Antibody variants against 7,8-dihydroneopterin aldolase

The target was 7,8-dihydroneopterin aldolase from Alphaproteobacteria: MKTEIIIRNLRIHGYHGLKEAEKALGQIFEVDITCDMHTDVPPRDVMEDTVCYGEICDLVVSVSENEVFNLIETLAERIASAIFASFPPIQKVRVEIRKPRAPIRHIVNHVGIAIERDRHG

The starting Fv, numbered sequentially along each chain, was: VH: QVQLQQSGPRLVRPSQTLSLTCAISGDSVDADGTVWSWIRQSPSRGLEWLGRTSYTGFWRNDYAVSVKSRITVNPDTSRNQFTLQLNSVTPEDTALYYCARLALQPDLRLSYYWGQGTLVTVSS VL: QSALTQPASVSGSPGQSITISCTGTSSDVGLGDSASWYQQHPDKAPKVLLYDVSERASGVSSRFSGSKSGNTASLTISGLQAEDQADYHCSSHARNRDYVFGGGTKLTVL

The two are predicted to dock like this:
């Protein structure tokens, strides 16, 4: 059985970015995460057969709060690595990070990046 | 025309708490896109950033690792000011203390302002 | 917490150019575009000259310019004038969210 865990628009505060305005003032980042997992047993109504999306959200906040990154690509890679380390059933992770208030002169809803990682590759 | 007016004692005894106030005019302590900081300067250590406070829907504080266990920076919206409290001071905390403002302007440029400084001596 | 290294003093004659260096680590000066420069005259608070390595603060003369290579930021002052005689401080954000300063450089205009 293939299960997809979906987190959409987790809002986190961080100081990530290259510029003084970002590192000094901070901003809200919008994060989407999709995790794929496979189980060899039929689903039961027990927590030990799944991964808690609340714990994934807590981990994402922790990664963002523990270190300042220049690039949101690096933040995304660190999140994916932390998810693989903390949740063995997860086999694939997609992380998208958006800056809705990026300090640029162009008029956009946001800028952002997405990565996709397999556990073994 | 932002102005920062500092106040507080010039002499503090060892082991006591150093408390300084930075009153703000021409801006609000909870203004969006603004960070409020404390920095100190001494002949032996030069300029030293101590901590900051800012508001982005909630208050966020960050403190220098060297003083993190002893420092609190508190915003006060009702008086439009922010304060520094440094606990358990020693003579090595003797310095000229500055408050400072950093703000993002609409043209995406940064605006900086430093207060006049308050010399604090820590001695018996 | 890392200290940023600046020369203790530099000097130059009116009209000349001088450069002040600021060396840190990959966790501060080498981290993004976080280098800033401040000018401080005697008995005055520091005043920002540059941020984001090379962006001049409002009202700062184009005689002041900045650059960075690896873990070293540089402030260049061209066309030295008597009023440029002051202390100059560099600073940087750090990976652990600290903000760190260099030791300062005394510029004498002869």
């Amino acid at each position: 059985m293939k299960t997809e865990i979906i987190i959409r628009n987790l809002r986190i505060h961080g100081y990530h970015g290259l510029k003084e305005a970002e590192k000094a003032l901070g901003q809200i980042f919008e994060v989407d995460i999709t995790c794929d997992m496979h189980t060899d047993v039929p689903p039961r109504d027990v927590m030990e057969d799944t991964v808690c999306y609340g714990e994934i959200c807590d981990l994402v906040v922790s990664v963002s709060e523990n270190e300042v990154f220049n690039l949101i690509e690096t933040l995304a890679e660190r999140i994916a690595s932390a998810i693989f380390a903390s949740f063995p059933p997860i086999q694939k992770v997609r992380v998208e990070i958006r800056k809705p208030r990026a300090p640029i002169r162009h008029i956009v809803n946001h800028v952002g990046i997405a990565i996709e990682r397999d556990r073994h590759g | 025309q932002v102005q920062l007016q500092q106040s507080g004692p010039r002499l503090v005894r060892p082991s006591q708490t150093l408390s300084l106030t930075c009153a703000i005019s021409g801006d609000s302590v909870d203004a969006d896109g603004t960070v409020w900081s404390w920095i100190r300067q001494s002949p032996s250590r030069g300029l030293e950033w101590l901590g900051r406070t800012s508001y982005t829907g909630f208050w966020r504080n960050d403190y220098a690792v060297s003083v993190k266990s002893r420092i609190t920076v508190n915003p006060d919206t009702s008086r439009n000011q922010f304060t520094l409290q440094l606990n358990s001071v020693t003579p090595e905390d003797t310095a000229l203390y500055y408050c400072a403002r950093l703000a993002l302007q609409p043209d995406l440029r940064l605006s900086y302002y430093w207060g006049q400084g308050t010399l604090v001596t820590v001695s018996s | 917490q890392s200290a940023l290294t600046q020369p203790a003093s530099v000097s130059g004659s009116p009209g000349q150019s001088i450069t002040i260096s600021c060396t840190g680590t990959s966790s501060d000066v080498g981290l993004g575009d976080s280098a800033s420069w401040y000018q401080q005259h005697p008995d005055k608070a520091p005043k920002v000259l540059l941020y984001d390595v090379s962006e001049r603060a409002s009202g700062v003369s184009s005689r002041f310019s900045g650059s960075k290579s690896g873990n070293t930021a540089s402030l260049t002052i061209s066309g030295l004038q008597a009023e440029d005689q002051a202390d100059y401080h560099c600073s940087s954000h750090a990976r652990n969210r600290d903000y760190v300063f260099g030791g300062g450089t005394k510029l004498t205009v002869l």

All structures and effects on binding described here came from computational prediction, not laboratory measurement.

1. With heavy Gly33Trp and Leu110Ala, predicted affinity fell below that of the parent sequence. The CDR-H1 tryptophan rested against target Leu25 and Arg101, but the CDR-H3 alanine gave up leucine's packing on target Glu20 and Ala21. The new contacts may not have repaid that loss.

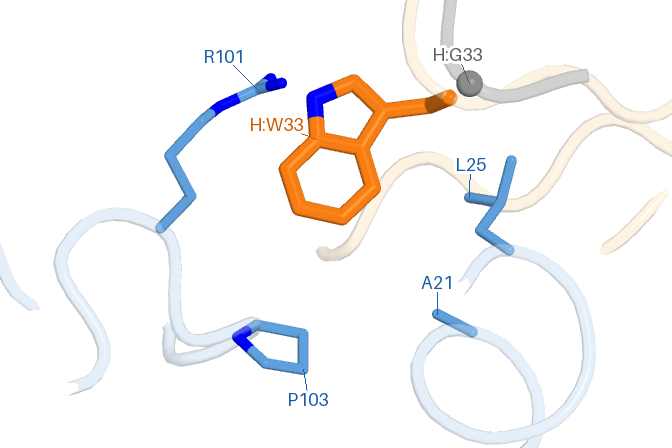
Heavy Gly33Trp, with the old residue gray, the new one orange, and target Ala21, Leu25, Arg101 and Pro103 blue. Here and below, any dashes link polar atoms that lie close in one sampled model; a bond that most other predictions lack is treated as absent in the text.

2. Relative to the parent sequence, light Ser34Trp with Asp52Gln was predicted to bind far worse. The CDR-L1 tryptophan spread from target Lys23 onto Glu20 and Asn70. In CDR-L2, however, glutamine lost aspartate's contact with target Lys19 and its hydrogen bond to the Glu20 backbone, bonding through its own backbone instead.

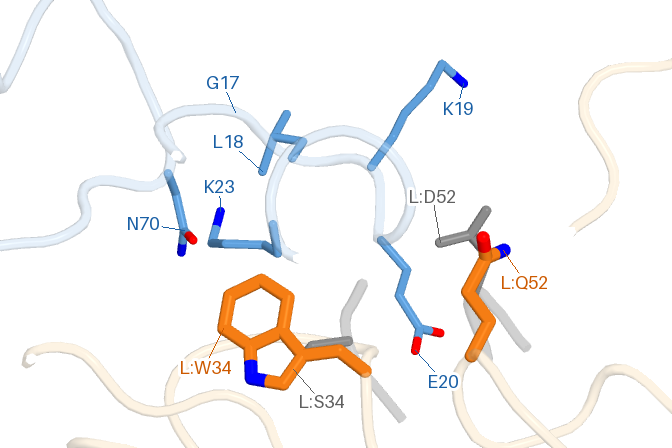
Light Ser34Trp and Asp52Gln with target Lys19, Glu20, Lys23 and Asn70.

3. For heavy Leu102Ile with Leu110Asp, expected binding was weaker than the parent's. Neither new CDR-H3 residue held a lasting contact. Heavy Leu102 had only grazed the target, so the likelier cost was trading the packing of heavy Leu110 for a carboxylate near target Glu20.

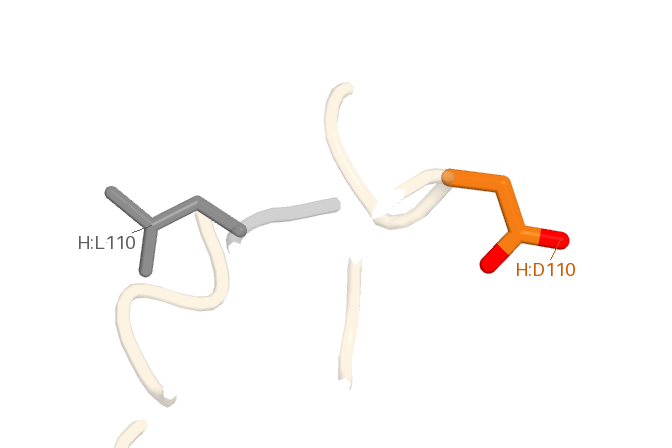
Heavy Leu110Asp, with the parent laid onto the variant's pose and no target residue near enough to draw.

4. The light Asp52Arg variant fell far short of the parent in predicted binding. Like glutamine, arginine lost the Lys19 contact and the bond to the Glu20 backbone on the target, and the salt bridge from light Asp33 to target Lys19 also broke. This single mutation suggested that the site suits a short, acidic hydrogen-bond acceptor.

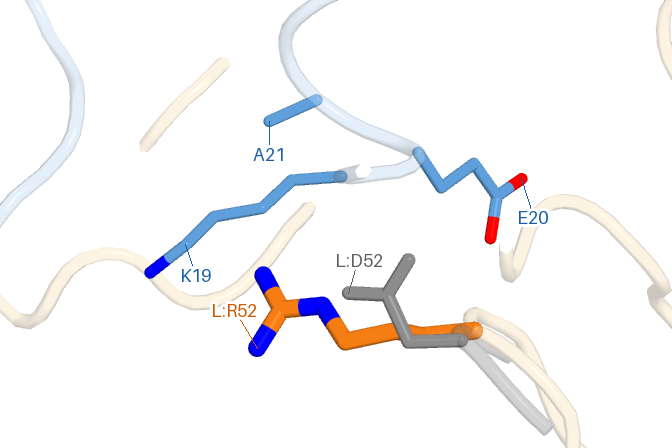
Light Asp52Arg with target Lys19, Glu20 and Ala21.

5. The complex bearing heavy Thr34Tyr and Arg60His was predicted to be tighter, and this variant became the parent sequence. Tyrosine in CDR-H1 only brushed target Leu25, as threonine had. Histidine in CDR-H2 stayed against target His13 but left Tyr15. These contacts did not explain the gain.

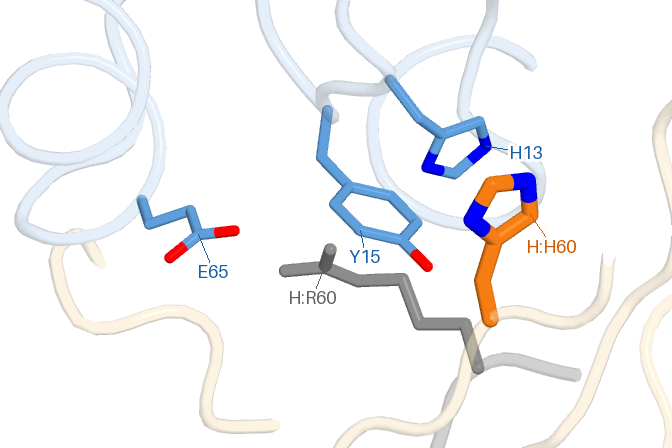
Heavy Arg60His with target His13, Tyr15 and Glu65.

6. With heavy Arg52His and Leu110Phe, computed affinity dropped below the parent's. The CDR-H2 arginine had lain against target Tyr15 and bonded to the backbone of Lys23 and Ala24, whereas the shorter histidine bonded only to Tyr15. Phenylalanine preserved leucine's contacts, making the lost reach a plausible cause, though heavy Leu108 also slipped off target Ile104.

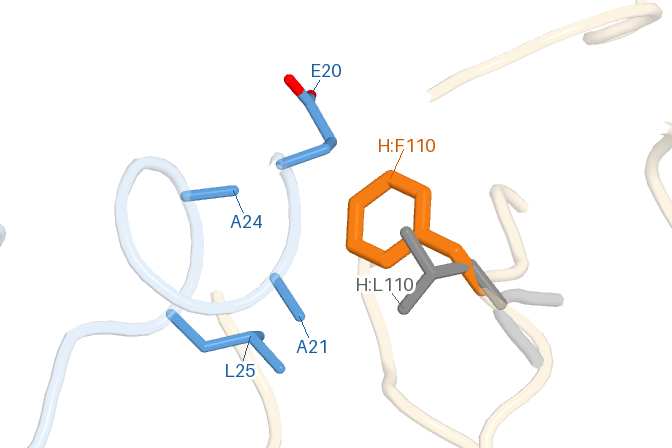
Heavy Leu110Phe with target Glu20, Ala21, Ala24 and Leu25.

7. Relative to the parent, heavy Gly33Arg was predicted to bind better, and it was carried forward. Glycine had scarcely reached target Leu25, while arginine donated a hydrogen bond to the backbone of target Arg101. That bond may have outweighed the cost of bringing two positive charges together.

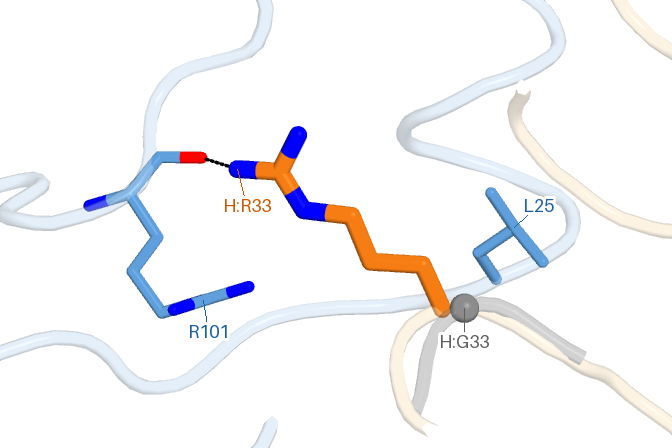
Heavy Gly33Arg with target Leu25 and Arg101.

8. For heavy Tyr34Met with light Arg95Met, expected binding was on par with that of the parent, which was retained. Heavy position 34 remained marginal. The CDR-L3 methionine lost the salt bridge to target Glu67 but kept the packing there and the main-chain bond to Val68, suggesting that the charge was dispensable.

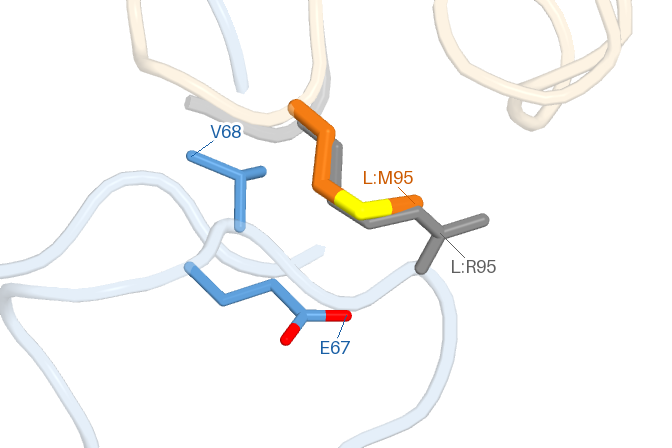
Light Arg95Met with target Glu67 and Val68.

9. The variant with heavy Arg52Glu and Leu110Arg greatly underperformed the parent in modelled binding. Glutamate, which cannot donate hydrogen bonds to carbonyls, lost those to target Lys23 and Ala24, along with the Tyr15 contact. The new arginine did not replace leucine's packing on target Glu20 and Ala21, so both sites lost their hold together.

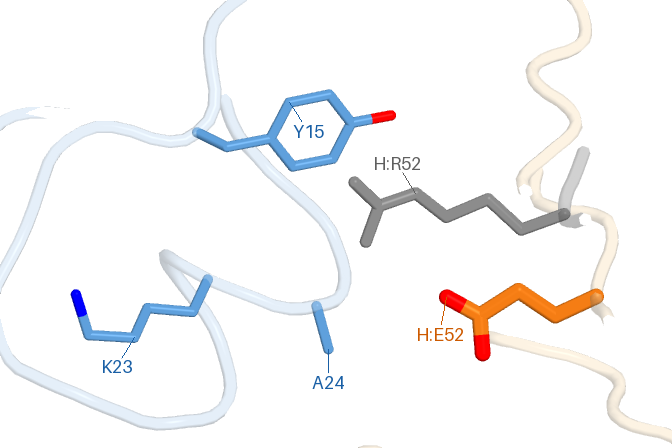
Heavy Arg52Glu with target Tyr15, Lys23 and Ala24.

10. The complex bearing heavy Leu110Tyr and light Tyr51His was predicted to be far looser than the parent's. The new tyrosine still covered target Glu20 and Ala21 and added bonds to their backbone. However, the framework histidine largely withdrew from Glu20, and light His93 lost its hydrogen bond to that residue. Extra bonds apparently could not offset the rearrangement around this glutamate.

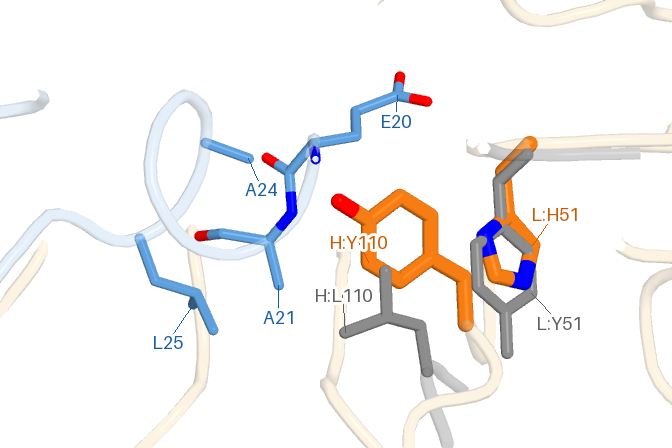
Heavy Leu110Tyr and light Tyr51His with target Glu20, Ala21, Ala24 and Leu25.

11. With light Asp33Phe and Asp52Lys, predicted affinity fell far below the parent's. Phenylalanine in CDR-L1 lost both the salt bridge to target Lys19 and the main-chain bond to Leu18, while lysine kept only the packing on target Glu20. Removing both acids beside Lys19 probably spoiled the local charge match.

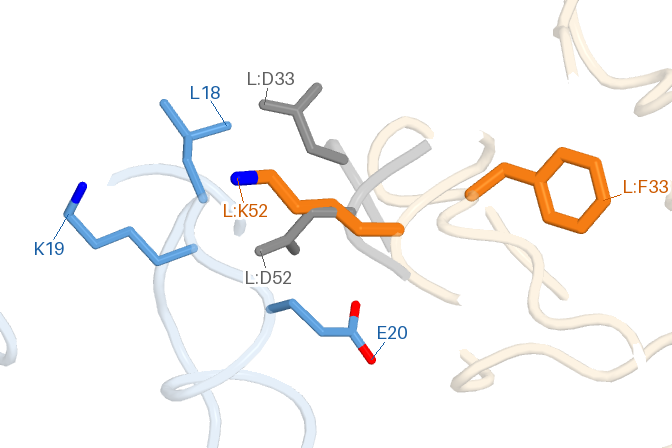
Light Asp33Phe and Asp52Lys with target Leu18, Lys19 and Glu20.

12. Relative to the parent, heavy Val35Phe with Arg52Tyr was predicted to bind far worse. The CDR-H1 valine had sat against target Leu25, and the arginine had linked target Tyr15, Lys23 and Ala24. Two aromatic rings may have crowded this region, but the variant could not be placed reliably enough to read its contacts.

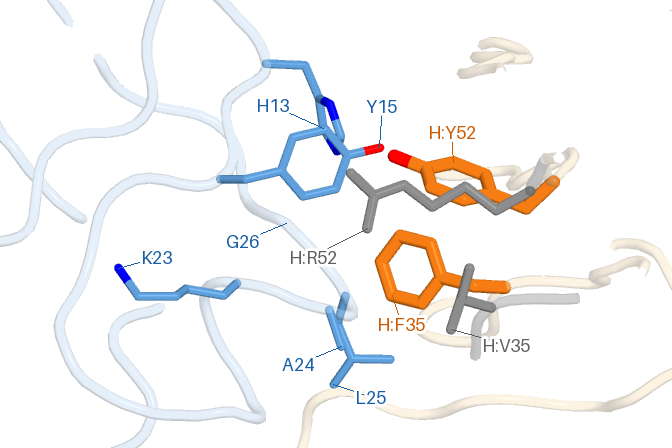
Heavy Val35Phe and Arg52Tyr laid onto the parent's pose, with target Tyr15, Lys23, Ala24 and Leu25.

13. For heavy Val35Phe with light His93Gln, expected binding was much weaker than the parent's. Phenylalanine touched target Ala24 as well as Leu25. Glutamine in CDR-L3 kept target Lys23 but lost histidine's bond to Glu20 and its packing on Ala24. Heavy Arg52 also shed contacts, and either mutation could have been responsible.

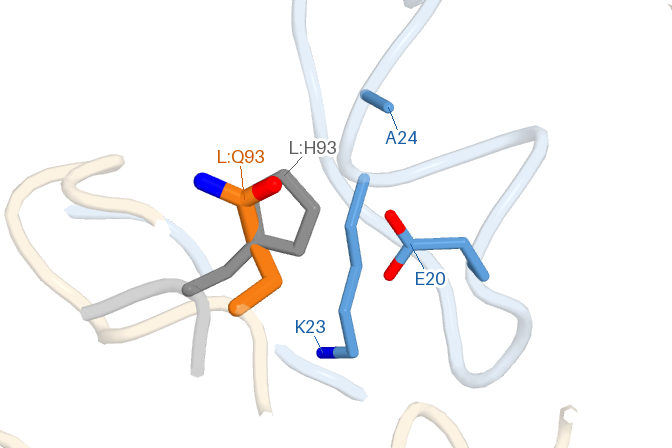
Light His93Gln with target Glu20, Lys23 and Ala24.

14. The variant with heavy Gly57Glu and light Arg97Gly outperformed the parent in predicted binding and replaced it. Where glycine had made no stable contact, the CDR-H2 glutamate formed a salt bridge with target Arg11 and leaned on Ile28, while neighbouring heavy Thr56 met target His13. Removing the CDR-L3 arginine released target Tyr15 and Glu65 and nearly freed Val68, and heavy Arg52 lost its bonds to the target backbone. The new grip on the target's strands may have outweighed these losses, although neither mutation was tried alone.

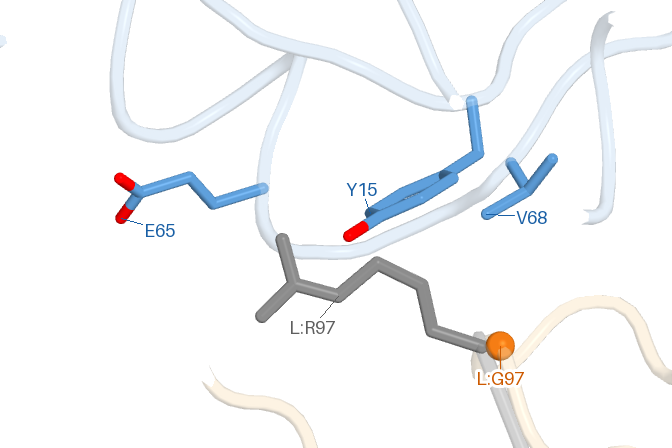
Light Arg97Gly with target Tyr15, Glu65 and Val68.

15. The complex bearing heavy Leu104Ile and light His93Gly was modelled as far looser than the parent's. Isoleucine in CDR-H3 kept leucine's contacts with target Ala21 and Leu25. Glycine lost all of histidine's contacts with target Glu20, Lys23 and Ala24, making it the likelier cause. Heavy Arg52 regained its bonds to the target backbone without rescuing the variant.

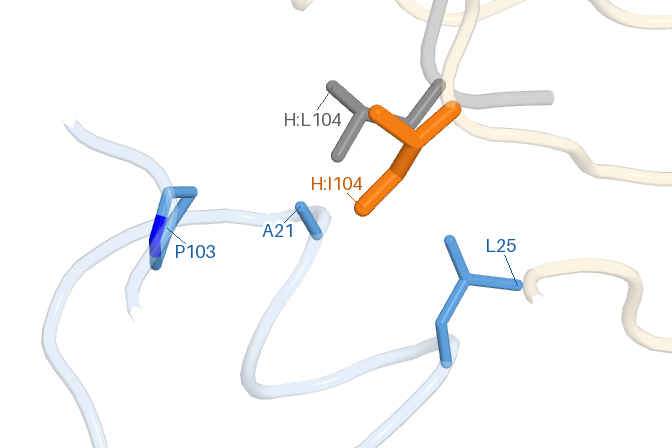
Heavy Leu104Ile with target Ala21, Leu25 and Pro103.

16. With heavy Ser54Leu, predicted affinity stayed about level, and the parent sequence was kept. The CDR-H2 serine had skimmed target Tyr15 and Leu25, whereas leucine settled against target His13 and Tyr15. The added contact brought no evident benefit.

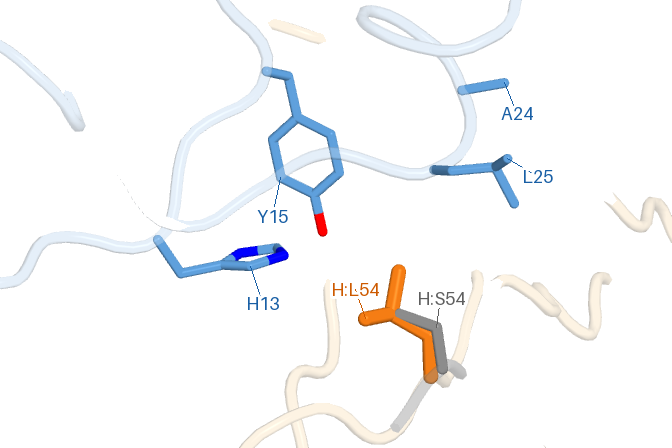
Heavy Ser54Leu with target His13, Tyr15, Ala24 and Leu25.

The best design came from trial 14 and carried heavy Gly33Arg, Thr34Tyr, Gly57Glu and Arg60His with light Arg97Gly. Its interface was confidently modelled, and it was predicted to bind far better than the start.

Its sequence was: VH: QVQLQQSGPRLVRPSQTLSLTCAISGDSVDADRYVWSWIRQSPSRGLEWLGRTSYTEFWHNDYAVSVKSRITVNPDTSRNQFTLQLNSVTPEDTALYYCARLALQPDLRLSYYWGQGTLVTVSS VL: QSALTQPASVSGSPGQSITISCTGTSSDVGLGDSASWYQQHPDKAPKVLLYDVSERASGVSSRFSGSKSGNTASLTISGLQAEDQADYHCSSHARNGDYVFGGGTKLTVL

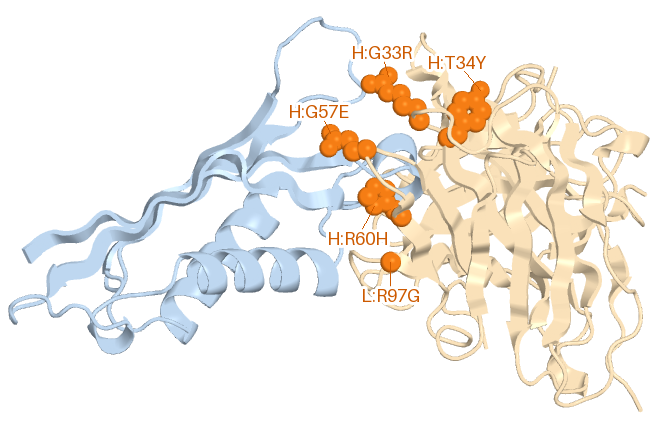
The final complex, with the target pale blue, the binder pale orange and side chains that differ from the start as orange spheres.

Overall, the predictions favored preserving the fit around target Lys19 and the helical residues from Glu20 to Leu25. That meant a short acid at light 52, the best-supported preference, and histidine at light 93. It also meant aliphatic side chains on the helix: valine at heavy 35 and leucine at heavy 104 and 110. Arginine was favored at heavy 52, beside target Tyr15, although its bonds to the target backbone were not essential. Apart from light 52, these preferences rested on paired mutations.

Around that core, the predictions favored arginine at heavy 33, though its bond to target Arg101 did not persist in the final model. They also favored variants with glutamate at heavy 57 facing target Arg11 and histidine at heavy 60 against target His13. Heavy Asp32, Asp62 and Leu108 engaged target Arg101, Tyr15 and Pro103 to Arg105, respectively, but were never varied. The changes to avoid, on these predictions, were removing the acids near target Lys19, replacing light His93 or heavy Arg52, placing phenylalanine at heavy 35, and putting a tiny, charged or aromatic side chain at heavy 110.